# Designing an antibody against a UPF0033 domain protein

The target is a UPF0033 domain-containing protein from Actinomycetes, possibly represented here by a single domain.

Target sequence: MGGRRAVTTVDARGLRCPAPVIRLARAAADAPPGTELTVLATDPAAVHDVPAWARMRGHEMVSATEQDGVHSLTVRTHA

Its site spans two helical stretches and a loop, with hydrophobic side chains set among arginines. The binder is an antibody Fv, made of VH and VL chains.

Starting design: VH: EVQLVESGGGLVKPGGSLKLSCAASGFDFSDDYMSWVRQTPEKRLEWVAMINHDGSKTYYPDSVKGRFTISRDNAKNTLYLQMSSLRSEDTAMYYCARVLLSILFAYWGQGTLVTVSS VL: DIQMTQSPASQSASLGESVTITCLASQTIEDFVAWYQQKPGKSPQLLIYAADLLADGVPSRFSGSGSGTKFSFKISSLQAEDFVSYYCQQFYSLPLTFGGGTKLEIK

Modelled complex:
């Protein structure tokens, strides 16, 4: 839609695997190529799921950080 | 480029044992969950076992629990399935699969045939 | 255990037509369903995950929809290579389970 901006942060805290990656994947599907998206997750499986999904889809892992039990996993979308 | 090559299948009598191997290449094997999935002669697909990236957790359906053991050697990029107490219903093509999102079978090998019969 | 009931078991169609395959889950699985293609003599290949998200490299003539308990998989403008077998799989909970498959045959 012309007026909607791509989601830059996806809150998936408290959700169990694989919900955090599915939420991120849906946001990425709506985003133009080159968009940076961050998912916030507390299930530690997301640390492995997000990079695996990014490789499957051809997206770039930008960063993976953790603070106070919350993982911030950032990808950049690819065409 | 992702390649998964299963081996170790064959003919075995009921009650017997067999160990399957899966050689992996084209990706960082230690990053991914891995799984075994089998396809019966009736073409049904059945999940058989799953193992997390470092081997610290394994998962099985009740139909094979206690009889099958999944393991991995990340230094050799190899996945294993040790099968024991084999039954005729275990006859199937056994596929090695690379698991993405912790539960999706994104890449599959070519399979190795296990036939359990008298 | 979550049962996935896939229908039809087989379907005939002509080149260029569209077909729809259905999976029913025995309980809600949200959108946690995947669809696989299997060519004769080959292993399955992931086409769709999370009900409607295409795996990398999958042609746009493949699509999926649904949530809860009913899921559909559609092939538009059938090509010769599409006349093979298809399976759904739920990934909502262990044990992971598959539908019984659909063999698509050229008319």
């Amino acid at each position: 839609m012309g007026g909607r901006r791509a989601v830059t942060t996806v809150d998936a805290r408290g959700l169990r695997c694989p919900a955090p990656v599915i939420r991120l994947a849906r946001a990425a599907a709506d985003a133009p190529p080159g968009t940076e998206l961050t998912v916030l997750a507390t299930d530690p499986a997301a640390v492995h799921d997000v990079p695996a999904w990014a490789r499957m889809r051809g997206h770039e892992m930008v960063s993976a950080t953790e603070q106070d039990g919350v993982h911030s996993l950032t990808v950049r979308t690819h065409a | 480029e992702v390649q998964l090559v299963e081996s170790g299948g064959g003919l075995v009598k009921p009650g017997g044992s067999l160990k399957l191997s899966c050689a992996a290449s084209g990706f960082d094997f230690s990053d991914d969950y891995m799984s075994w999935v089998r396809q019966t002669p009736e073409k049904r697909l059945e999940w058989v076992a799953m193992i997390n990236h470092d081997g610290s957790k394994t998962y099985y359906p009740d139909s094979v629990k206690g009889r099958f053991t999944i393991s991995r050697d990340n230094a050799k990029n190899t996945l294993y399935l040790q099968m024991s107490s084999l039954r005729s219903e275990d006859t199937a093509m056994y596929y090695c699969a690379r698991v993405l999102l912790s539960i999706l079978f994104a890449y599959w090998g070519q399979g190795t045939l296990v036939t359990v019969s008298s | 255990d979550i049962q996935m009931t896939q229908s039809p078991a087989s379907q005939s169609a002509s080149l260029g037509e569209s077909v729809t395959i259905t999976c029913l889950a025995s309980q809600t699985i949200e959108d946690f369903v995947a669809w696989y293609q299997q060519k004769p003599g080959k292993s399955p290949q992931l086409l769709i995950y999370a009900a409607d998200l295409l795996a990398d490299g999958v042609p746009s003539r493949f699509s999926g929809s649904g949530s809860g308990t009913k899921f559909s998989f559609k092939i538009s403008s059938l090509q010769a290579e599409d006349f093979v077998s298809y399976y759904c799989q739920q990934f909502y909970s262990l044990p992971l389970t598959f539908g019984g498959g659909t063999k698509l045959e050229i008319k």

Numbering is sequential along each chain, and residues without a VH or VL label belong to the target. All structures and binding effects here are computed, and none has been tested by experiment. Each design is compared with the template, the best design so far.

## Design 1

What happens with glutamate in place of VL Asp31, which forms a salt bridge with Arg26?

Prediction: Affinity is essentially unchanged, and the template stays. The longer side chain keeps its negative charge but only grazes Ile22 and Arg26.

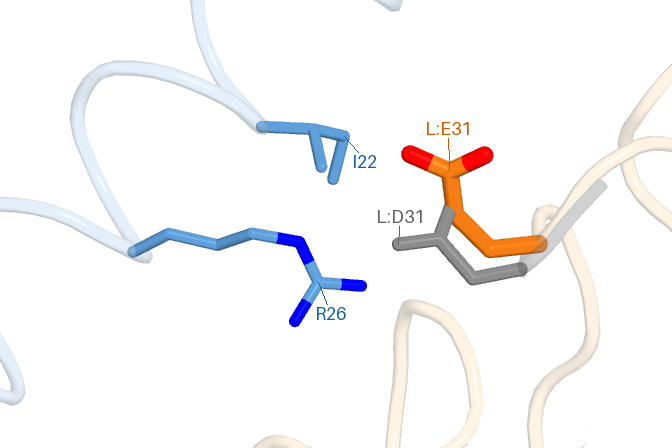
Glutamate in place of VL Asp31 near Ile22 and Arg26, with the old side chain gray, the new one orange and target residues blue. Throughout, dashed lines are the polar contacts of just the one model drawn; the description keeps to bonds found in a majority of the models.

## Design 2

VH Leu101, in CDR-H3, rests against Val21 and Trp53. What does alanine in its place do, together with glutamate in place of VL Asp31?

Prediction: This design is predicted to bind more tightly and becomes the template. VH Ala101 touches Val21 and Asp49, while VL Glu31 again grazes Ile22 and Arg26. Since glutamate alone made little difference, alanine is the likely cause, perhaps letting the loop settle more comfortably.

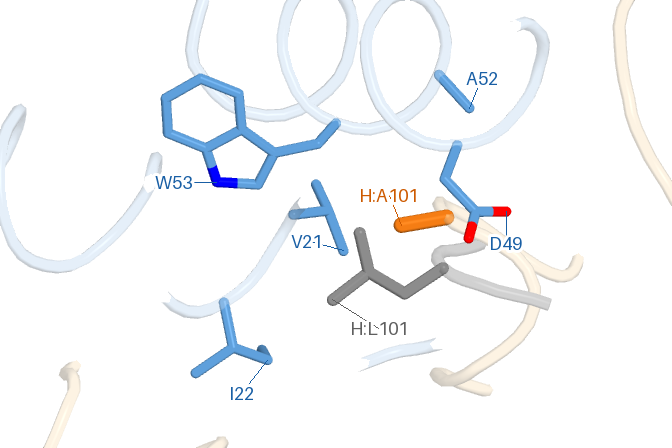
Alanine in place of VH Leu101, with Val21, Asp49 and Trp53.

## Design 3

The framework residue VL Tyr49 contacts Ile22 and Met56 and hydrogen-bonds to Trp53 and Arg57. How does methionine fare in its place?

Prediction: Predicted affinity decreases, so the template is kept. Methionine makes no lasting target contact, probably because it offers neither a rigid ring nor a hydroxyl.

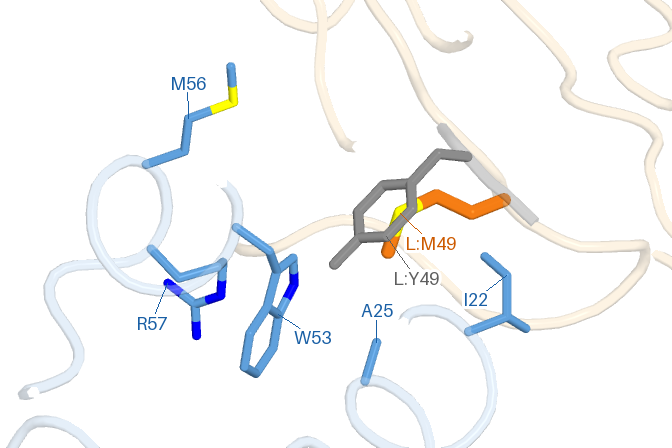
Methionine in place of VL Tyr49, with Ile22, Trp53, Met56 and Arg57.

## Design 4

VH Asp32 forms a salt bridge with Arg55, and VL Asp52 with Arg26. What follows from glycine in place of VH Asp32 and lysine in place of VL Asp52?

Prediction: The pair is computed to be strongly unfavorable and is dropped. The model cannot place the binder reliably. Removing both acids and putting a positive charge near Arg26 could explain this, though neither mutation can be blamed individually.

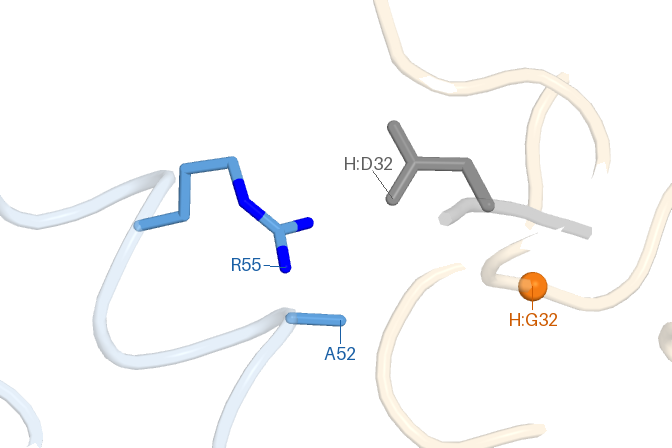
Glycine in place of VH Asp32, with Ala52 and Arg55.

## Design 5

What about tyrosine in place of VL Asp52, the salt-bridge partner of Arg26?

Prediction: The design is predicted to bind more weakly, and the template stands. Tyrosine lies against Arg26, as VL Glu31 now does, but these contacts apparently cannot replace the charge pairing.

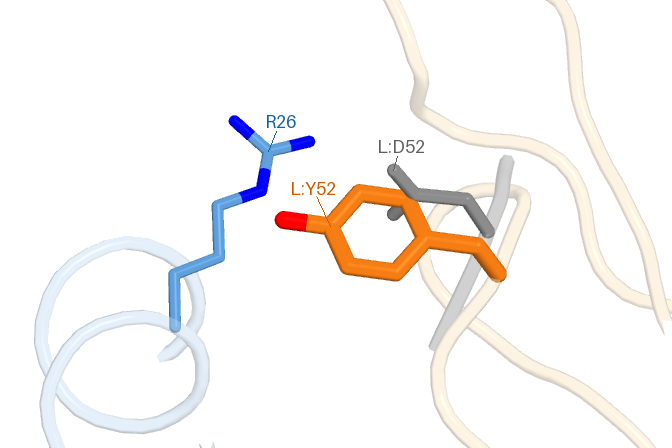
Tyrosine in place of VL Asp52, beside Arg26.

## Design 6

VH Ile103 contacts Pro18 and Ile22, and VL Phe91 contacts Pro18. What is the effect of valine in place of VH Ile103 and leucine in place of VL Phe91?

Prediction: Computed binding holds about level, leaving the template as it is. Valine keeps only Pro18, leucine just brushes it, and VL Tyr49 loses Ile22. This patch seems to tolerate somewhat smaller hydrophobic residues.

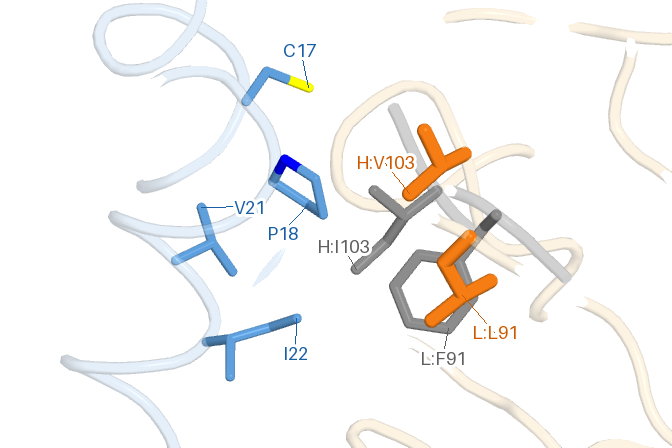
Valine in place of VH Ile103 and leucine in place of VL Phe91, near Pro18 and Ile22.

## Design 7

VL Leu53 lies against Ala25 and Arg26. What happens with alanine in its place?

Prediction: Predicted affinity decreases sharply, and the mutation is discarded. No dependable binding arrangement emerges. Leucine's bulk may be needed to seat CDR-L2 against this helix.

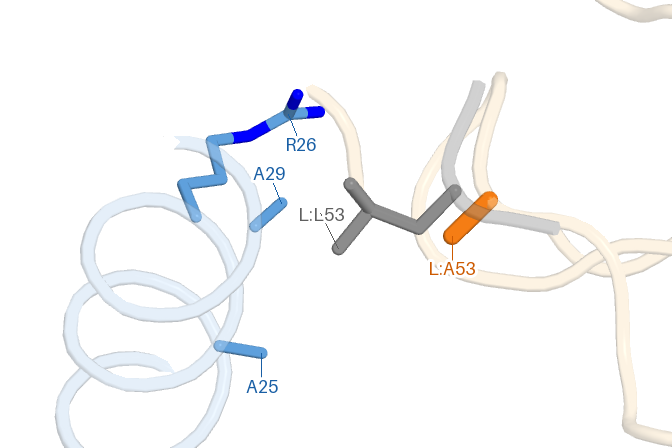
Alanine in place of VL Leu53, with Ala25, Arg26 and Ala29.

## Design 8

VH Asp31 meets Arg55 through side-chain contact, a salt bridge and a backbone hydrogen bond, while VH Tyr33 has no stable target contact. How do lysine in place of VH Asp31 and asparagine in place of VH Tyr33 fare?

Prediction: The combination is computed to be favorable and becomes the template. VH Lys31 gives up the salt bridge but makes backbone hydrogen bonds with His48 and Arg55, and VH Asn33 lightly touches His48. CDR-H1 may sit better as a whole, though the two contributions cannot be separated.

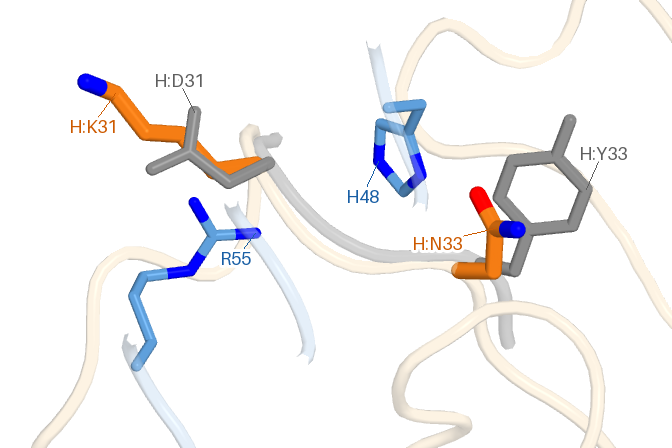
Lysine in place of VH Asp31 and asparagine in place of VH Tyr33, with His48 and Arg55.

## Design 9

VL Ala55 grazes Arg57, and VL Tyr92 lies against Arg16, making a backbone hydrogen bond to it. What comes of methionine in place of VL Ala55 and aspartate in place of VL Tyr92?

Prediction: Predicted affinity increases, and both mutations are carried forward. Methionine reaches Met56, while aspartate keeps the hydrogen bond and adds a salt bridge with Arg16. Elsewhere, VL Asp56 pairs with Arg57, VL Glu31 contacts Ile22, and VL Leu53 loses Arg26. Better charge matching and added hydrophobic contact may both help.

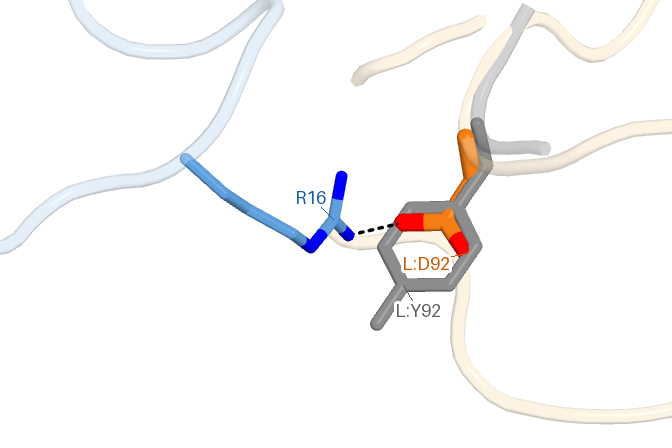
Aspartate in place of VL Tyr92, beside Arg16.

## Design 10

VH Leu100 contacts Ala52, Trp53 and Met56. What does valine do in its place?

Prediction: The design is predicted to bind more tightly and takes over as template. Valine keeps Trp53 and Met56 but leaves Ala52, and VH Ala106 now meets Met56. The shorter side chain may let CDR-H3 fit closer to the helix.

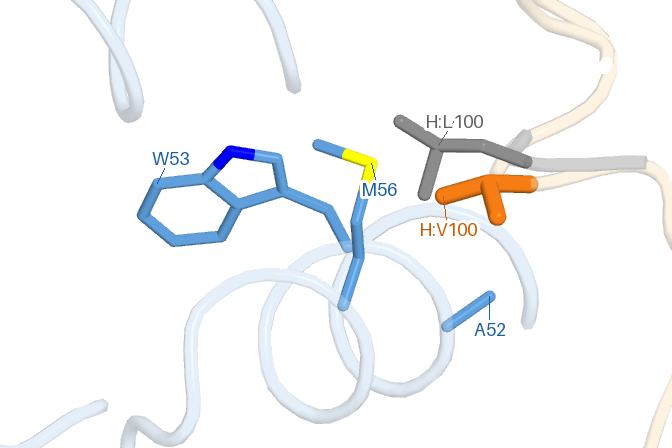
Valine in place of VH Leu100, with Ala52, Trp53 and Met56.

## Design 11

VL Glu31 currently rests against Ile22. What happens with lysine in its place?

Prediction: This mutation is computed to be highly unfavorable and is not kept. Lysine lands close to the positive Arg26, and VL Tyr49 loses contact with Ala25. Repulsion is the likely reason, consistent with either acid being accepted here.

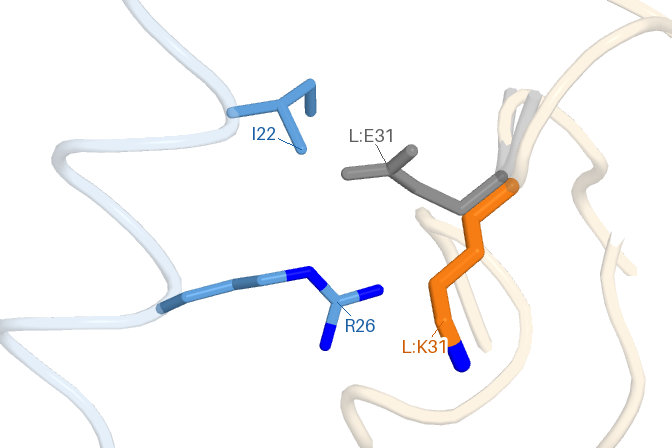
Lysine in place of VL Glu31, with Ile22 and Arg26.

## Design 12

VH Asp32 pairs with Arg55, and VL Met55 touches Met56. What follows from glutamate in place of VH Asp32 and valine in place of VL Met55?

Prediction: Predicted affinity hardly moves, so the template remains. Glutamate preserves the salt bridge, while valine has no persistent target contact. VH Asn33 settles against His48, and VH Ser102 gains a backbone hydrogen bond to Asp49. Small gains and losses may cancel.

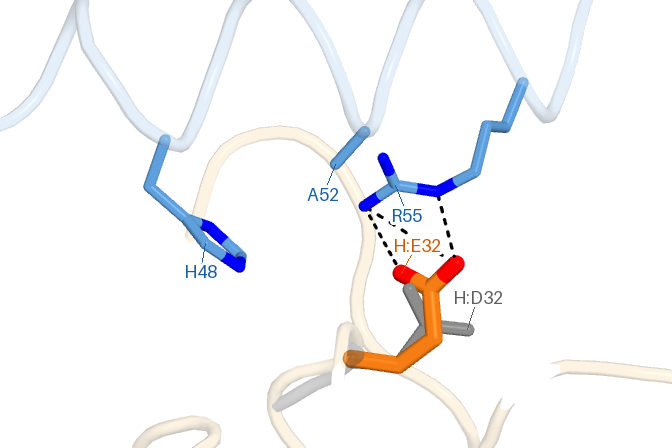
Glutamate in place of VH Asp32, with His48, Ala52 and Arg55.

## Design 13

What if glutamate in place of VH Asp32, the partner of Arg55, comes with tyrosine in place of VH Ile103, which contacts Pro18?

Prediction: Tighter binding is predicted, making this the template. Glutamate retains the salt bridge, and tyrosine covers both Cys17 and Pro18. VH Ser102 gains contact with Cys17 and a backbone hydrogen bond to Asp49, VH Tyr107 reaches Met56, and VL Tyr49 loses Ala25. The ring's wider reach plausibly helps, but neither mutation is tested alone.

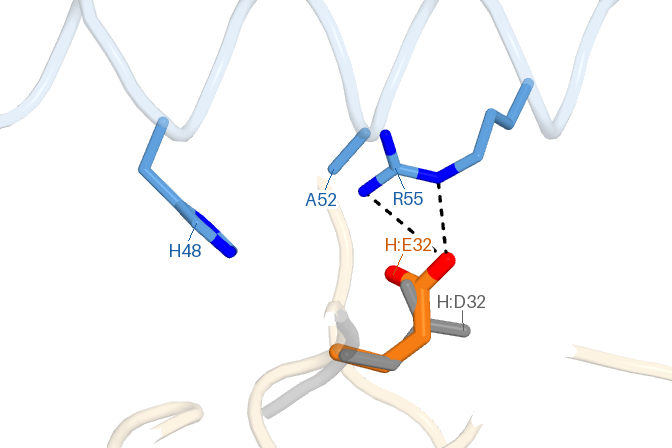
Glutamate in place of VH Asp32, shown with His48, Ala52 and Arg55.

## Design 14

VH Lys31 lies against Arg55 and makes backbone hydrogen bonds with it and His48. How does arginine fare in its place?

Prediction: The mutation is computed to be roughly neutral, and lysine stays. Arginine keeps these contacts, although its charge comes close to Arg55. The backbone bonds may matter more here than the side chain.

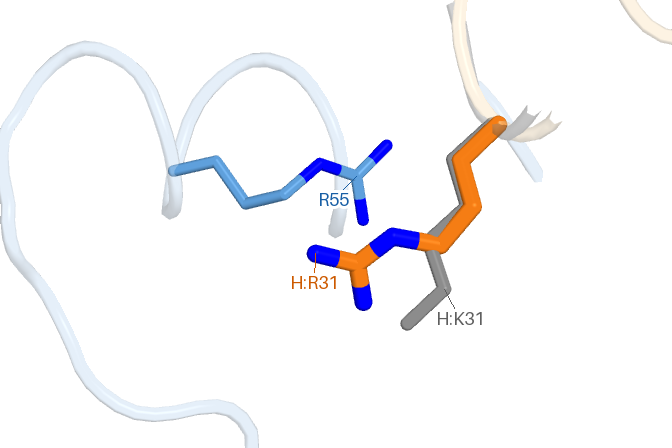
Arginine in place of VH Lys31, beside Arg55.

## Design 15

VL Met55 touches Met56, and VL Phe91 contacts Pro18 and Ile22. What is the effect of alanine in place of VL Met55 and isoleucine in place of VL Phe91?

Prediction: Binding is expected to be about the same, and the template is retained. Alanine makes no lasting contact, isoleucine only skims Pro18 and Ile22, and VL Tyr49 loses Ile22 and its hydrogen bond to Arg57. The contacts do not explain why these losses cost so little.

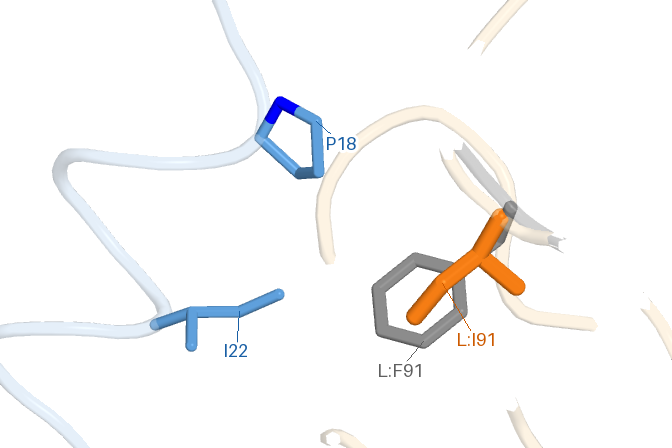
Isoleucine in place of VL Phe91, with Pro18 and Ile22.

## The best design

Design 13 is the best overall. It has a confidently modelled interface and is predicted to bind far more tightly than the starting design. It carries Lys31, Glu32, Asn33, Val100, Ala101 and Tyr103 in VH, and Glu31, Met55 and Asp92 in VL.

Final sequence: VH: EVQLVESGGGLVKPGGSLKLSCAASGFDFSKENMSWVRQTPEKRLEWVAMINHDGSKTYYPDSVKGRFTISRDNAKNTLYLQMSSLRSEDTAMYYCARVVASYLFAYWGQGTLVTVSS VL: DIQMTQSPASQSASLGESVTITCLASQTIEEFVAWYQQKPGKSPQLLIYAADLLMDGVPSRFSGSGSGTKFSFKISSLQAEDFVSYYCQQFDSLPLTFGGGTKLEIK

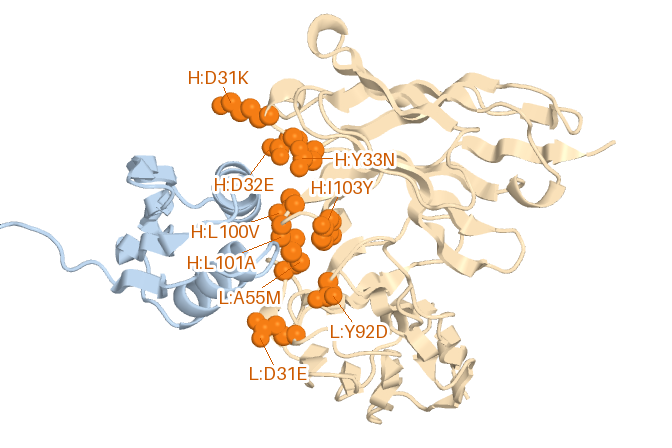
The final complex, with the target pale blue, the binder pale orange and side chains that differ from the start as orange spheres.

## What this target wants

The predictions favor acids facing the target's arginines: VL Glu31 and VL Asp52 at Arg26, VL Asp92 at Arg16, VL Asp56 at Arg57, and either acid at VH position 32 for Arg55. VH position 31 is an exception, accepting lysine or arginine while bonding through its backbone.

On the hydrophobic surface, they favor VL Tyr49 for its ring and hydrogen bonds, and VL Leu53 against Ala25. CDR-H3 does best with compact VH Val100 and VH Ala101, with VH Ser102 bonded to Asp49, and probably with an aromatic ring at VH position 103 over Cys17 and Pro18. VL positions 55 and 91 appear more forgiving.

The changes predicted to be worth avoiding are positive charge near Arg26, loss of the acid at VL position 52, methionine in place of VL Tyr49, and alanine in place of VL Leu53.